Student: The target is a bacterial (S)-ureidoglycine aminohydrolase cupin domain-containing protein: MKDVYIRKPNDKERRLLESCPIWEHEPAQWDAEYDERCETCLIIEGTAVVSGSDGQTYAFTRGDLVTFRPNMSCVWKVLEKIRKHYLFDMDTDEHSASS

The starting design is a 94-residue minibinder: NNYASGENLTEEEKIEIMRDIIRRFKGVVKKDVKLRYMISQLDEILSEYESERKRRRYKGEILARALRIIDRLHSLIKIPTAGRSYLRSLVKLL

The predicted pose of the binder on its target:
Amino acid sequence: MKDVYIRKPNDKERRLLESCPIWEHEPAQWDAEYDERCETCLIIEGTAVVSGSDGQTYAFTRGDLVTFRPNMSCVWKVLEKIRKHYLFDMDTDEHSASS
Amino acid sequence: NNYASGENLTEEEKIEIMRDIIRRFKGVVKKDVKLRYMISQLDEILSEYESERKRRRYKGEILARALRIIDRLHSLIKIPTAGRSYLRSLVKLL
Repeated sequence: MKDVYIRKPNDKERRLLESCPIWEHEPAQWDAEYDERCETCLIIEGTAVVSGSDGQTYAFTRGDLVTFRPNMSCVWKVLEKIRKHYLFDMDTDEHSASS
Repeated sequence: NNYASGENLTEEEKIEIMRDIIRRFKGVVKKDVKLRYMISQLDEILSEYESERKRRRYKGEILARALRIIDRLHSLIKIPTAGRSYLRSLVKLL
């Protein structure tokens, strides 16, 4: 099981996330711990890298739909100022079969 | 490639960034009175921290209160993990 899943959103997912709050972050690096909730983000600006506790590295950028595994520990590294929508426990029917 | 980790920031720069993050959280949760109140308490704690700089003996207690509020917000919706964890990392470095 991967710590981070990266793909493109479908139209339903894009519309939902575009109605959600935006977070911005200047370039920086810090340790992060995810809680039991599943966080999904739509990246609208910038580039970042997340390094999981097992040493796997996940890069994502503008246009990506990014889902972080619950209870993951990682290092966040913002390479270019990031802007993203975010939502917890998004009902994606995640295997994409129903979209 | 200029990374602004907390270790490379002055105390004043860290506090300024923390206030900017708190302002952004307030904007995100402004319809939720309980969350808005909790986030405003962080702003008040930073002001208390600044007023106590000369004495230093209450610094740890003031920052511990900030960490408890940040951790309580973990169970509440509307604050992204990246923003919460960065704010927490800055508090730990004060």

Where do they meet?

Tutor: Mostly along target strands bearing the aromatic residues W23, H25, W30, W76 and Y86, with target Y34, D35, R37 and E39 nearby. The binder contributes helix 3, helix 4, the loop between them and its N-terminal loop. All structures here are computed, and each outcome reflects a prediction model's assessment of the interface, not a measurement. Residues belong to the binder unless marked as the target's.

Student: What happens with I21N, V28D and Y86E?

Tutor: I21 and V28, in helix 1, make no steady contact, while Y86 in helix 4 rests against target H25, A28 and W30. The variant ranks far lower than its parent, the best design so far, and cannot be placed confidently. Losing the aromatic ring may matter, as may putting polar groups into helix 1.

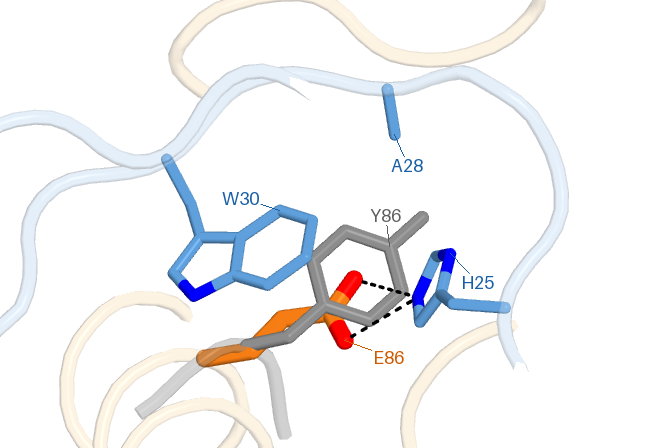
Y86E beside target H25, A28 and W30, with the old side chain gray, the new one orange and target residues blue. Each close-up shows one of several predicted models, with close polar atoms joined by dashes; some don't hold up in repeat predictions, and the text doesn't count them.

Student: What about R24A with A82S?

Tutor: R24 in helix 1 grazes target E24. A82 in helix 4 touches target W76 and hydrogen-bonds through its backbone to target W30. The pair is predicted to be deleterious. No reliable pose emerges, so contacts cannot explain the drop or assign it to either replacement.

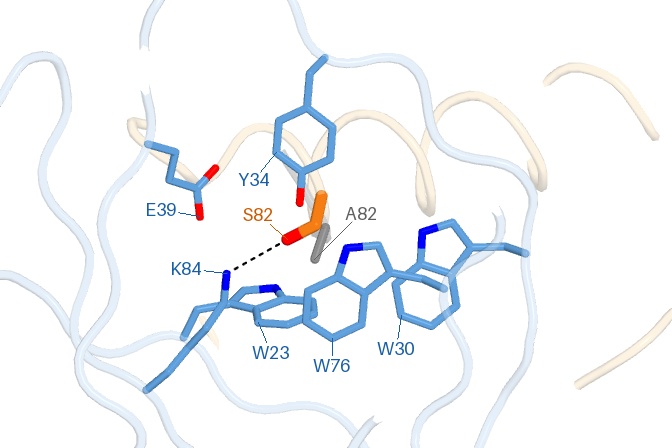
A82S among target W30, W76 and K84.

Student: And I21E, V28I and I77T?

Tutor: I21 and V28 lack steady contacts, and loop residue I77 only brushes target R37 and F88. This is predicted to be neutral, and the parent stays. T77 keeps those faint contacts, while E21 just reaches target W23 and I28 target Y86, probably all too lightly to matter.

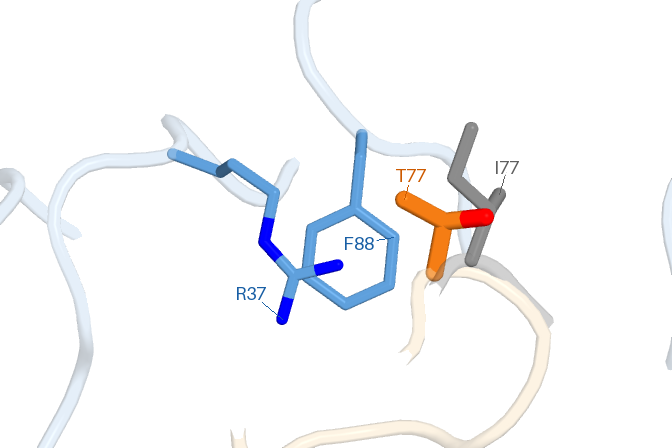
I77T beside target R37 and F88.

Student: How do D71N, T81S and G83R fare?

Tutor: D71 in helix 3 has no steady partner. In helix 4, T81 lies against target Y34 and hydrogen-bonds to target E39, and G83 skims target W23. The variant ranks much lower, with no dependable pose. Serine keeps the hydroxyl but loses a methyl group, and arginine may not fit where glycine sits.

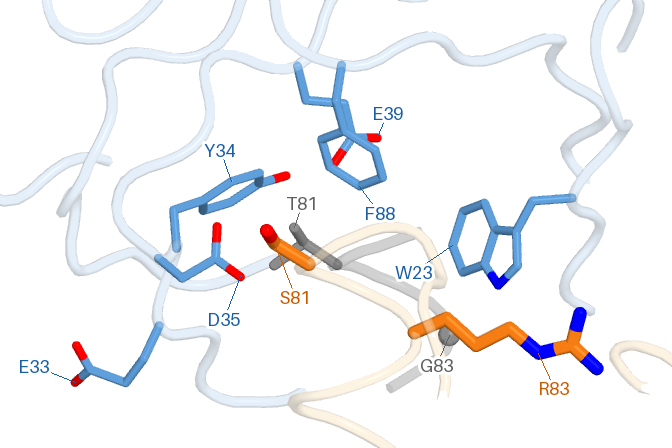
T81S and G83R near target W23, Y34 and E39.

Student: What do S5Y, F25I and A82I do?

Tutor: S5 in the N-terminal loop grazes target Q29, F25 in helix 1 has no steady contact, and A82 meets target W30 and W76. They are predicted to be strongly deleterious, and the placement is uncertain. Branched isoleucine could crowd position 82, though its effect is not isolated.

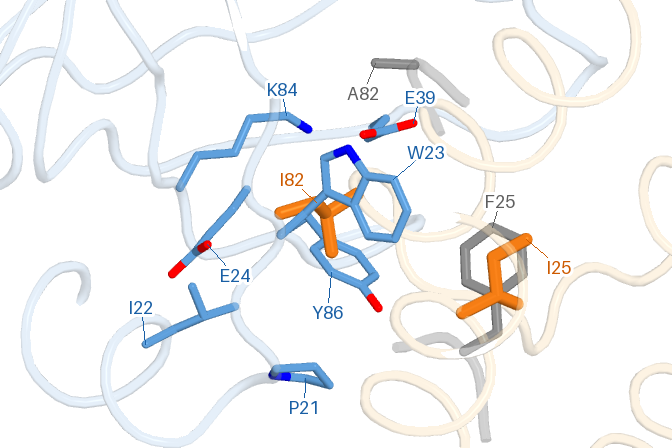
A82I and F25I laid onto the parent's pose, near target W23, E39 and K84.

Student: And Y3D, P80Y and T81I?

Tutor: Y3 contacts target P27, K77 and L79, loop residue P80 nestles against target W23 and Y86, and T81 engages target Y34 and E39. The variant ranks far lower and has no clear pose. Isoleucine offers no hydroxyl to the target's glutamate, and the other replacements probably disturb packing as well.

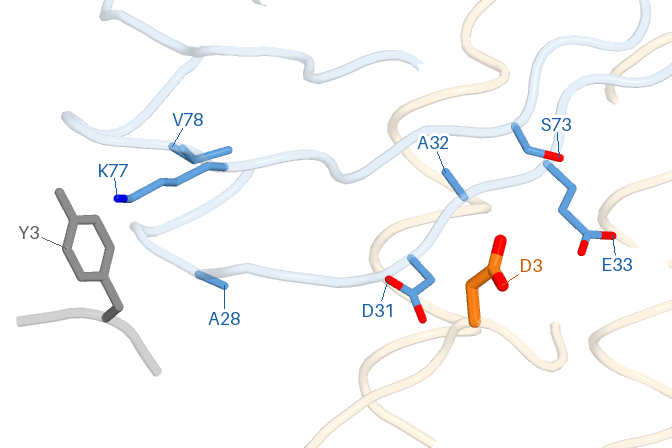
Y3D laid onto the parent's pose, near target A28, D31 and K77.

Student: What of I79V with P80W?

Tutor: I79 lightly touches target Y86 and F88, next to P80's seat on target W23 and Y86. The pair ranks well below the parent, without a trustworthy pose. Tryptophan is much larger than proline and lacks its backbone constraint, so the loop may lose its fit.

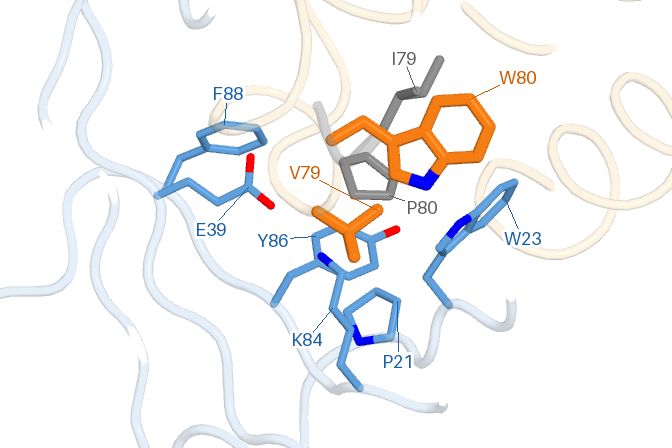
P80W and I79V laid onto the parent's pose, near target W23, Y86 and F88.

Student: How about I21V, I77M and A82L?

Tutor: Both isoleucines make little or no contact, whereas A82 sits against target W76. The prediction is strongly deleterious, with the pose unresolved. Since positions 21 and 77 tolerate other replacements, leucine's bulk at 82 is the likeliest cause.

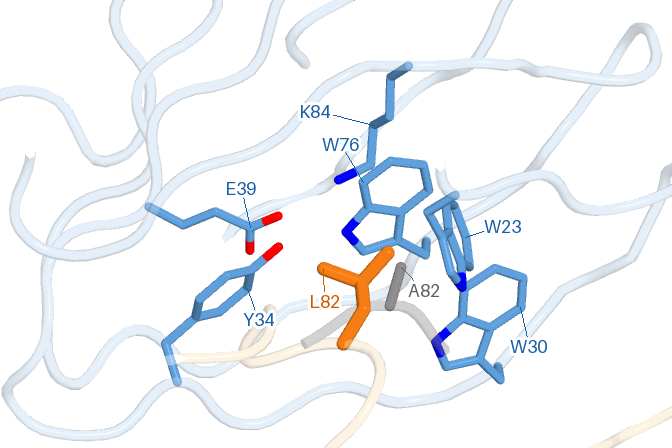
A82L among target W30, W76 and K84.

Student: What happens with I79M, P80S and G83Q?

Tutor: P80 leans on target W23 and Y86, while I79 and G83 make only glancing contacts. This variant ranks far lower, and its position on the target is unclear. Serine might loosen the loop, or glutamine might crowd target W23.

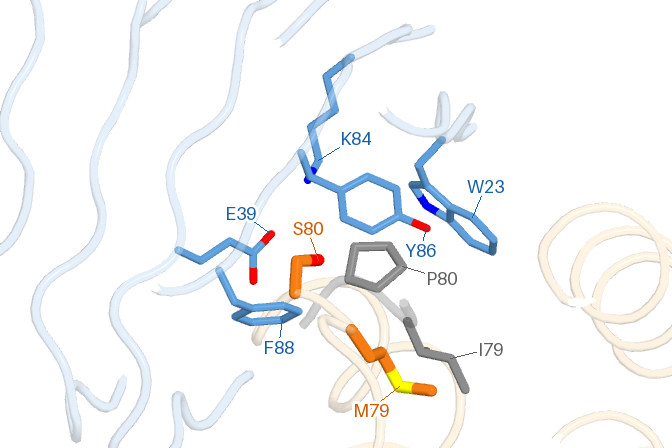
P80S and I79M laid onto the parent's pose, near target W23, Y86 and F88.

Student: And I21M with A82F?

Tutor: I21 has no steady partner, and A82 adjoins target W30 and W76. The pair is predicted to be highly deleterious and yields no reliable pose. Aromatic neighbors might seem to invite phenylalanine, but there is probably too little room.

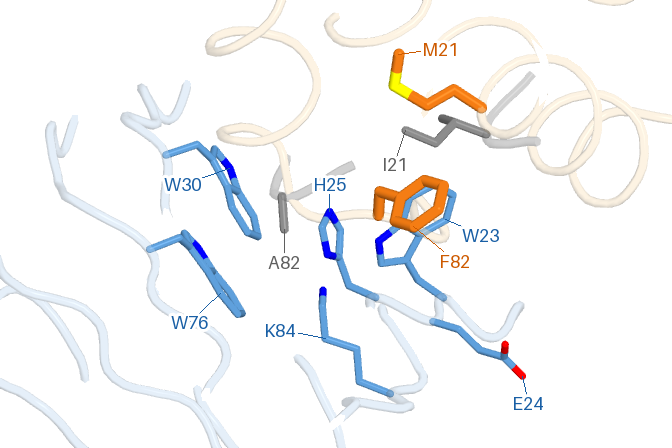
A82F and I21M laid onto the parent's pose, near target W23, W30 and W76.

Student: What about H74Y, T81R and G83K?

Tutor: H74 in helix 3 hydrogen-bonds to target D35 and, by its backbone, to target R37. T81 bonds to target E39, and G83 skims target W23. The variant ranks much lower and cannot be placed with confidence. Despite the acidic residues nearby, long cationic side chains may fit poorly where small ones sit.

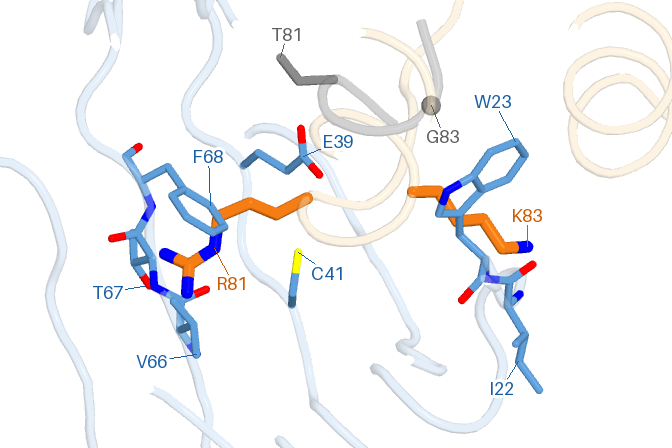
T81R and G83K laid onto the parent's pose, near target W23 and E39.

Student: How do I77G and A82S fare?

Tutor: I77 brushes target R37 and F88, and A82 meets target W30 and W76. The pair is predicted to be beneficial and becomes the parent. S82 keeps alanine's contacts, touches target H25 and hydrogen-bonds to target H25 and K84. G77 still makes only faint contacts, but R24, I79 and L87 settle against target W23, while R84 loses its bond to the backbone of target E33.

A small hydroxyl seems to suit the polar groups in this tight space, and glycine may let the loop adjust. Because A82S ranks lower when paired with R24A, serine cannot take sole credit.

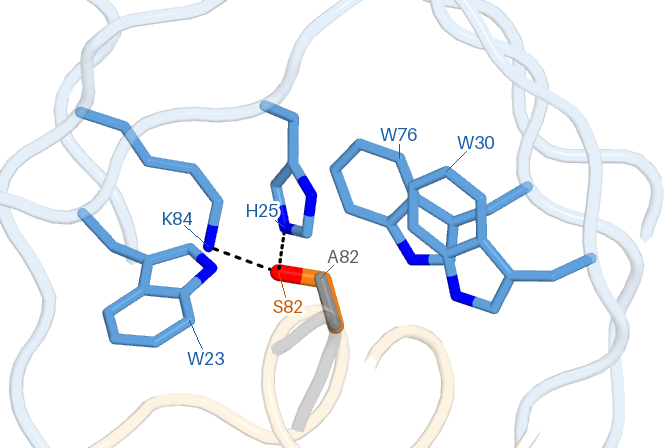
A82S among target H25, W30, W76 and K84.

Student: From that parent, what do S75Q, P80L and S85I do?

Tutor: The backbone of S75 in helix 3 bonds to target R37, and P80 rests on target W23 and Y86. S85 in helix 4 hydrogen-bonds to target W30 and touches target A32. The variant ranks far lower, with no settled pose. Losing either proline's rigidity or the S85 hydroxyl could account for it.

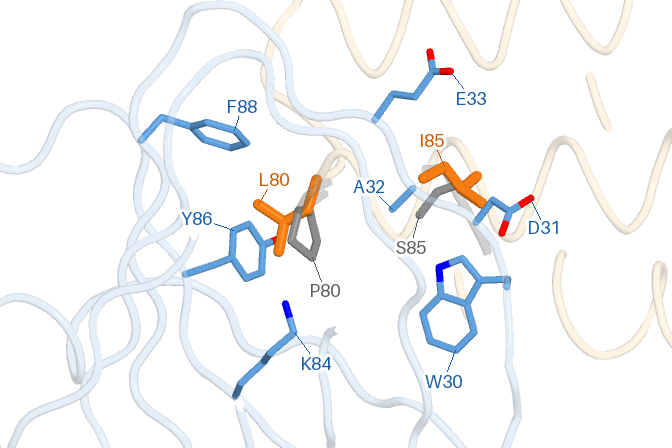
P80L and S85I laid onto the parent's pose, near target W30, A32 and Y86.

Student: And S75Y, I79R and Y86F?

Tutor: S75 bonds to target R37, I79 lies against target W23, and Y86 covers target H25 and W30. These are predicted to be strongly deleterious, leaving the pose uncertain. Arginine puts a charge into a nonpolar contact, although bulk at 75 or the missing hydroxyl at 86 may contribute.

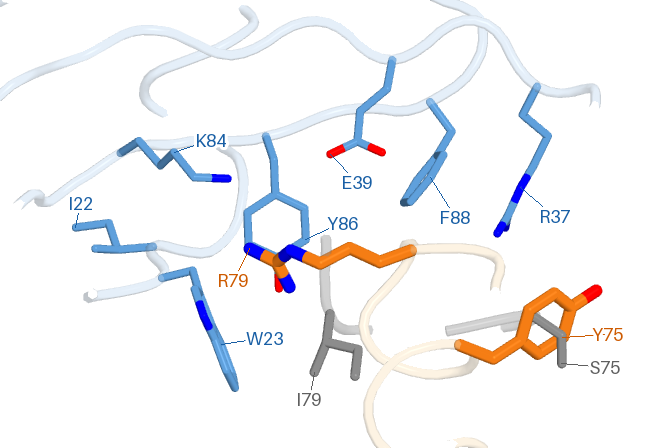
I79R and S75Y laid onto the parent's pose, near target W23, R37 and F88.

Student: What about N2Y, R24A and I79M?

Tutor: N2, near the N-terminus, has no steady contact. R24 and I79 both touch target W23, and R24 also bonds to the backbone of target E24. The variant ranks far higher and becomes the parent. Neither Y2 nor A24 holds a contact, but M79 stays on target W23, now joined by I21 and F25, and Y3 rests on target P27.

Removing arginine may let helix 1 close around the tryptophan, with flexible methionine adapting to it. R24A and I79M each also occur in lower-ranking variants, so context seems to matter.

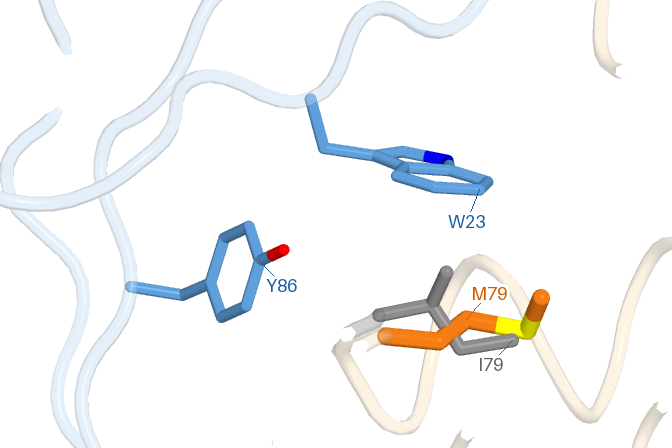
I79M beside target W23 and Y86.

Student: What happens with V28F, K78T and S82W?

Tutor: V28 grazes target P21, the backbone of loop residue K78 bonds to target Y86, and S82 bonds to target H25, W30 and K84. The prediction is strongly deleterious, with no credible pose. Tryptophan removes the hydroxyl and probably overfills the space, in line with the other large residues at 82.

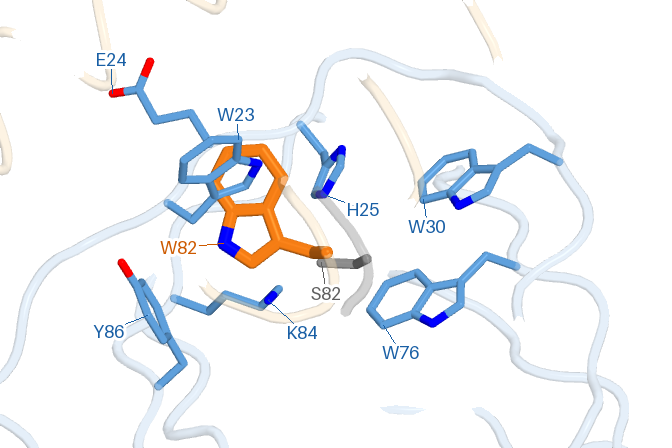
S82W laid onto the parent's pose, near target H25, W30, W76 and K84.

Student: And T10S, F25L and G83Q?

Tutor: Loop residue T10 has no steady contact, F25 leans on target W23, and G83 skims target W23 and H25. The variant ranks much lower. S10 remains uninvolved, and Q83 and S82 now touch target W23, while I21, L25 and M79 lose their hold on it. Glutamine may displace that nonpolar cluster, or leucine may fail to support it.

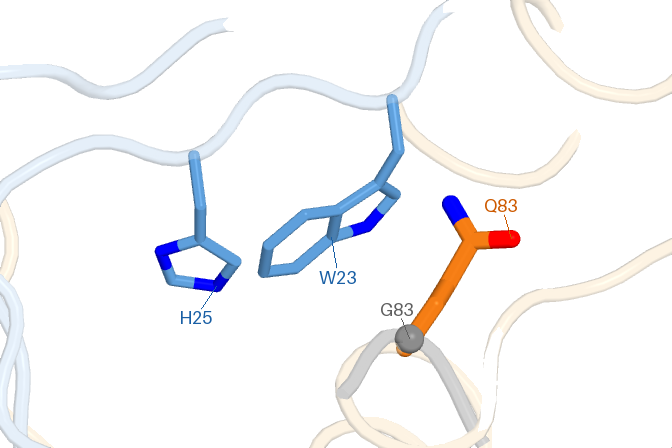
G83Q beside target W23 and H25.

Student: How do H74K and T81V fare?

Tutor: In this parent H74 hydrogen-bonds to target R37, and T81 to target E39, each through both side chain and backbone. The pair is predicted to be highly deleterious. Both side-chain bonds vanish, although V81 still touches target Y34. K74 meets target D35 and R84 forms a salt bridge with it, but S75 and K78 lose their backbone bonds and M79 leaves target W23. Valine nearly matches threonine's shape, which suggests the hydroxyl matters, though H74K may share responsibility.

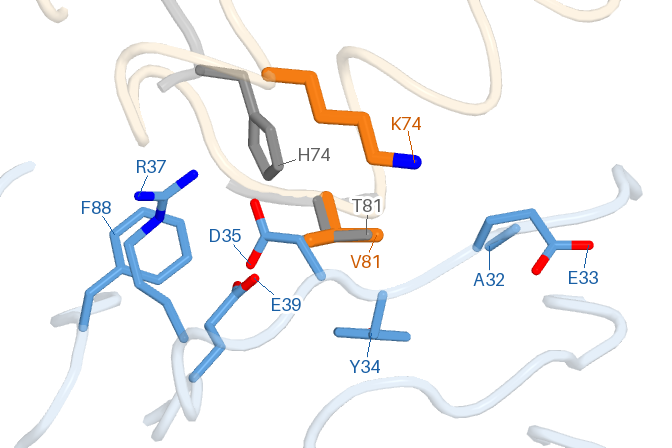
T81V and H74K near target Y34, D35, R37 and E39.

Student: What about V28Y, P80M and Y86I?

Tutor: V28 brushes target P21, P80 sits on target W23 and Y86, and the binder's Y86 covers target H25, A28 and W30. The variant ranks far lower and lacks a reliable pose. Methionine probably cannot mimic proline's rigid ring, nor isoleucine tyrosine's flat face.

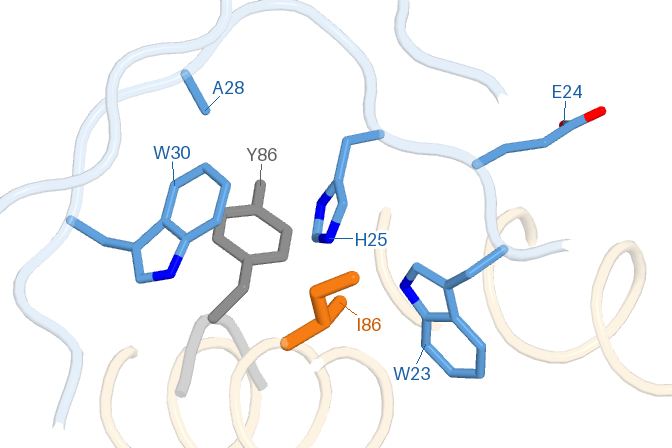
Y86I laid onto the parent's pose, near target H25, A28 and W30.

Student: Which design ranks highest overall?

Tutor: The one carrying N2Y, R24A, I77G, I79M and A82S, which ranks far above the start and has a confidently predicted interface: NYYASGENLTEEEKIEIMRDIIRAFKGVVKKDVKLRYMISQLDEILSEYESERKRRRYKGEILARALRIIDRLHSLGKMPTSGRSYLRSLVKLL

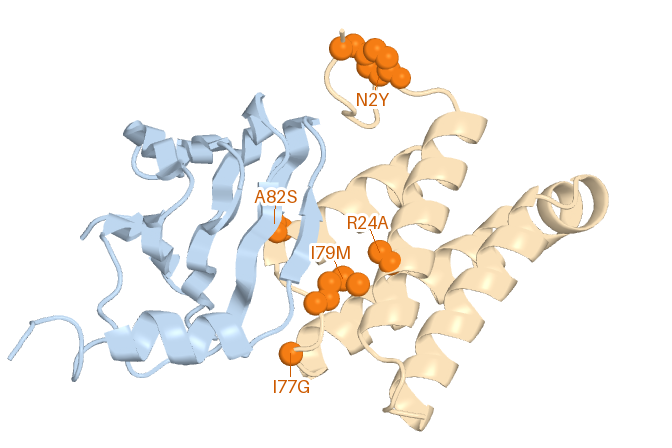
The final complex, with the target pale blue, the binder pale orange and side chains that differ from the start as orange spheres.

Student: So what does this target want from a binder?

Tutor: The predictions favor small hydroxyl-bearing residues in helix 4: T81 for target E39, S82 for target H25 and K84, and S85 for target W30. They favor tyrosine at 86 over target H25, A28 and W30, and a nonpolar cluster of I21, F25, M79 and P80 around target W23. At the edges, H74 and S75 hydrogen-bond to target R37, and the backbones of K78 and A4 to target Y86 and P27, respectively.

Since the replacements come in groups, individual preferences remain inferences. The pattern argues for keeping glycine at 77 and alanine at 24 in this setting, and against bulk at 82 or 83, replacing P80 or Y86, or giving up threonine at 81.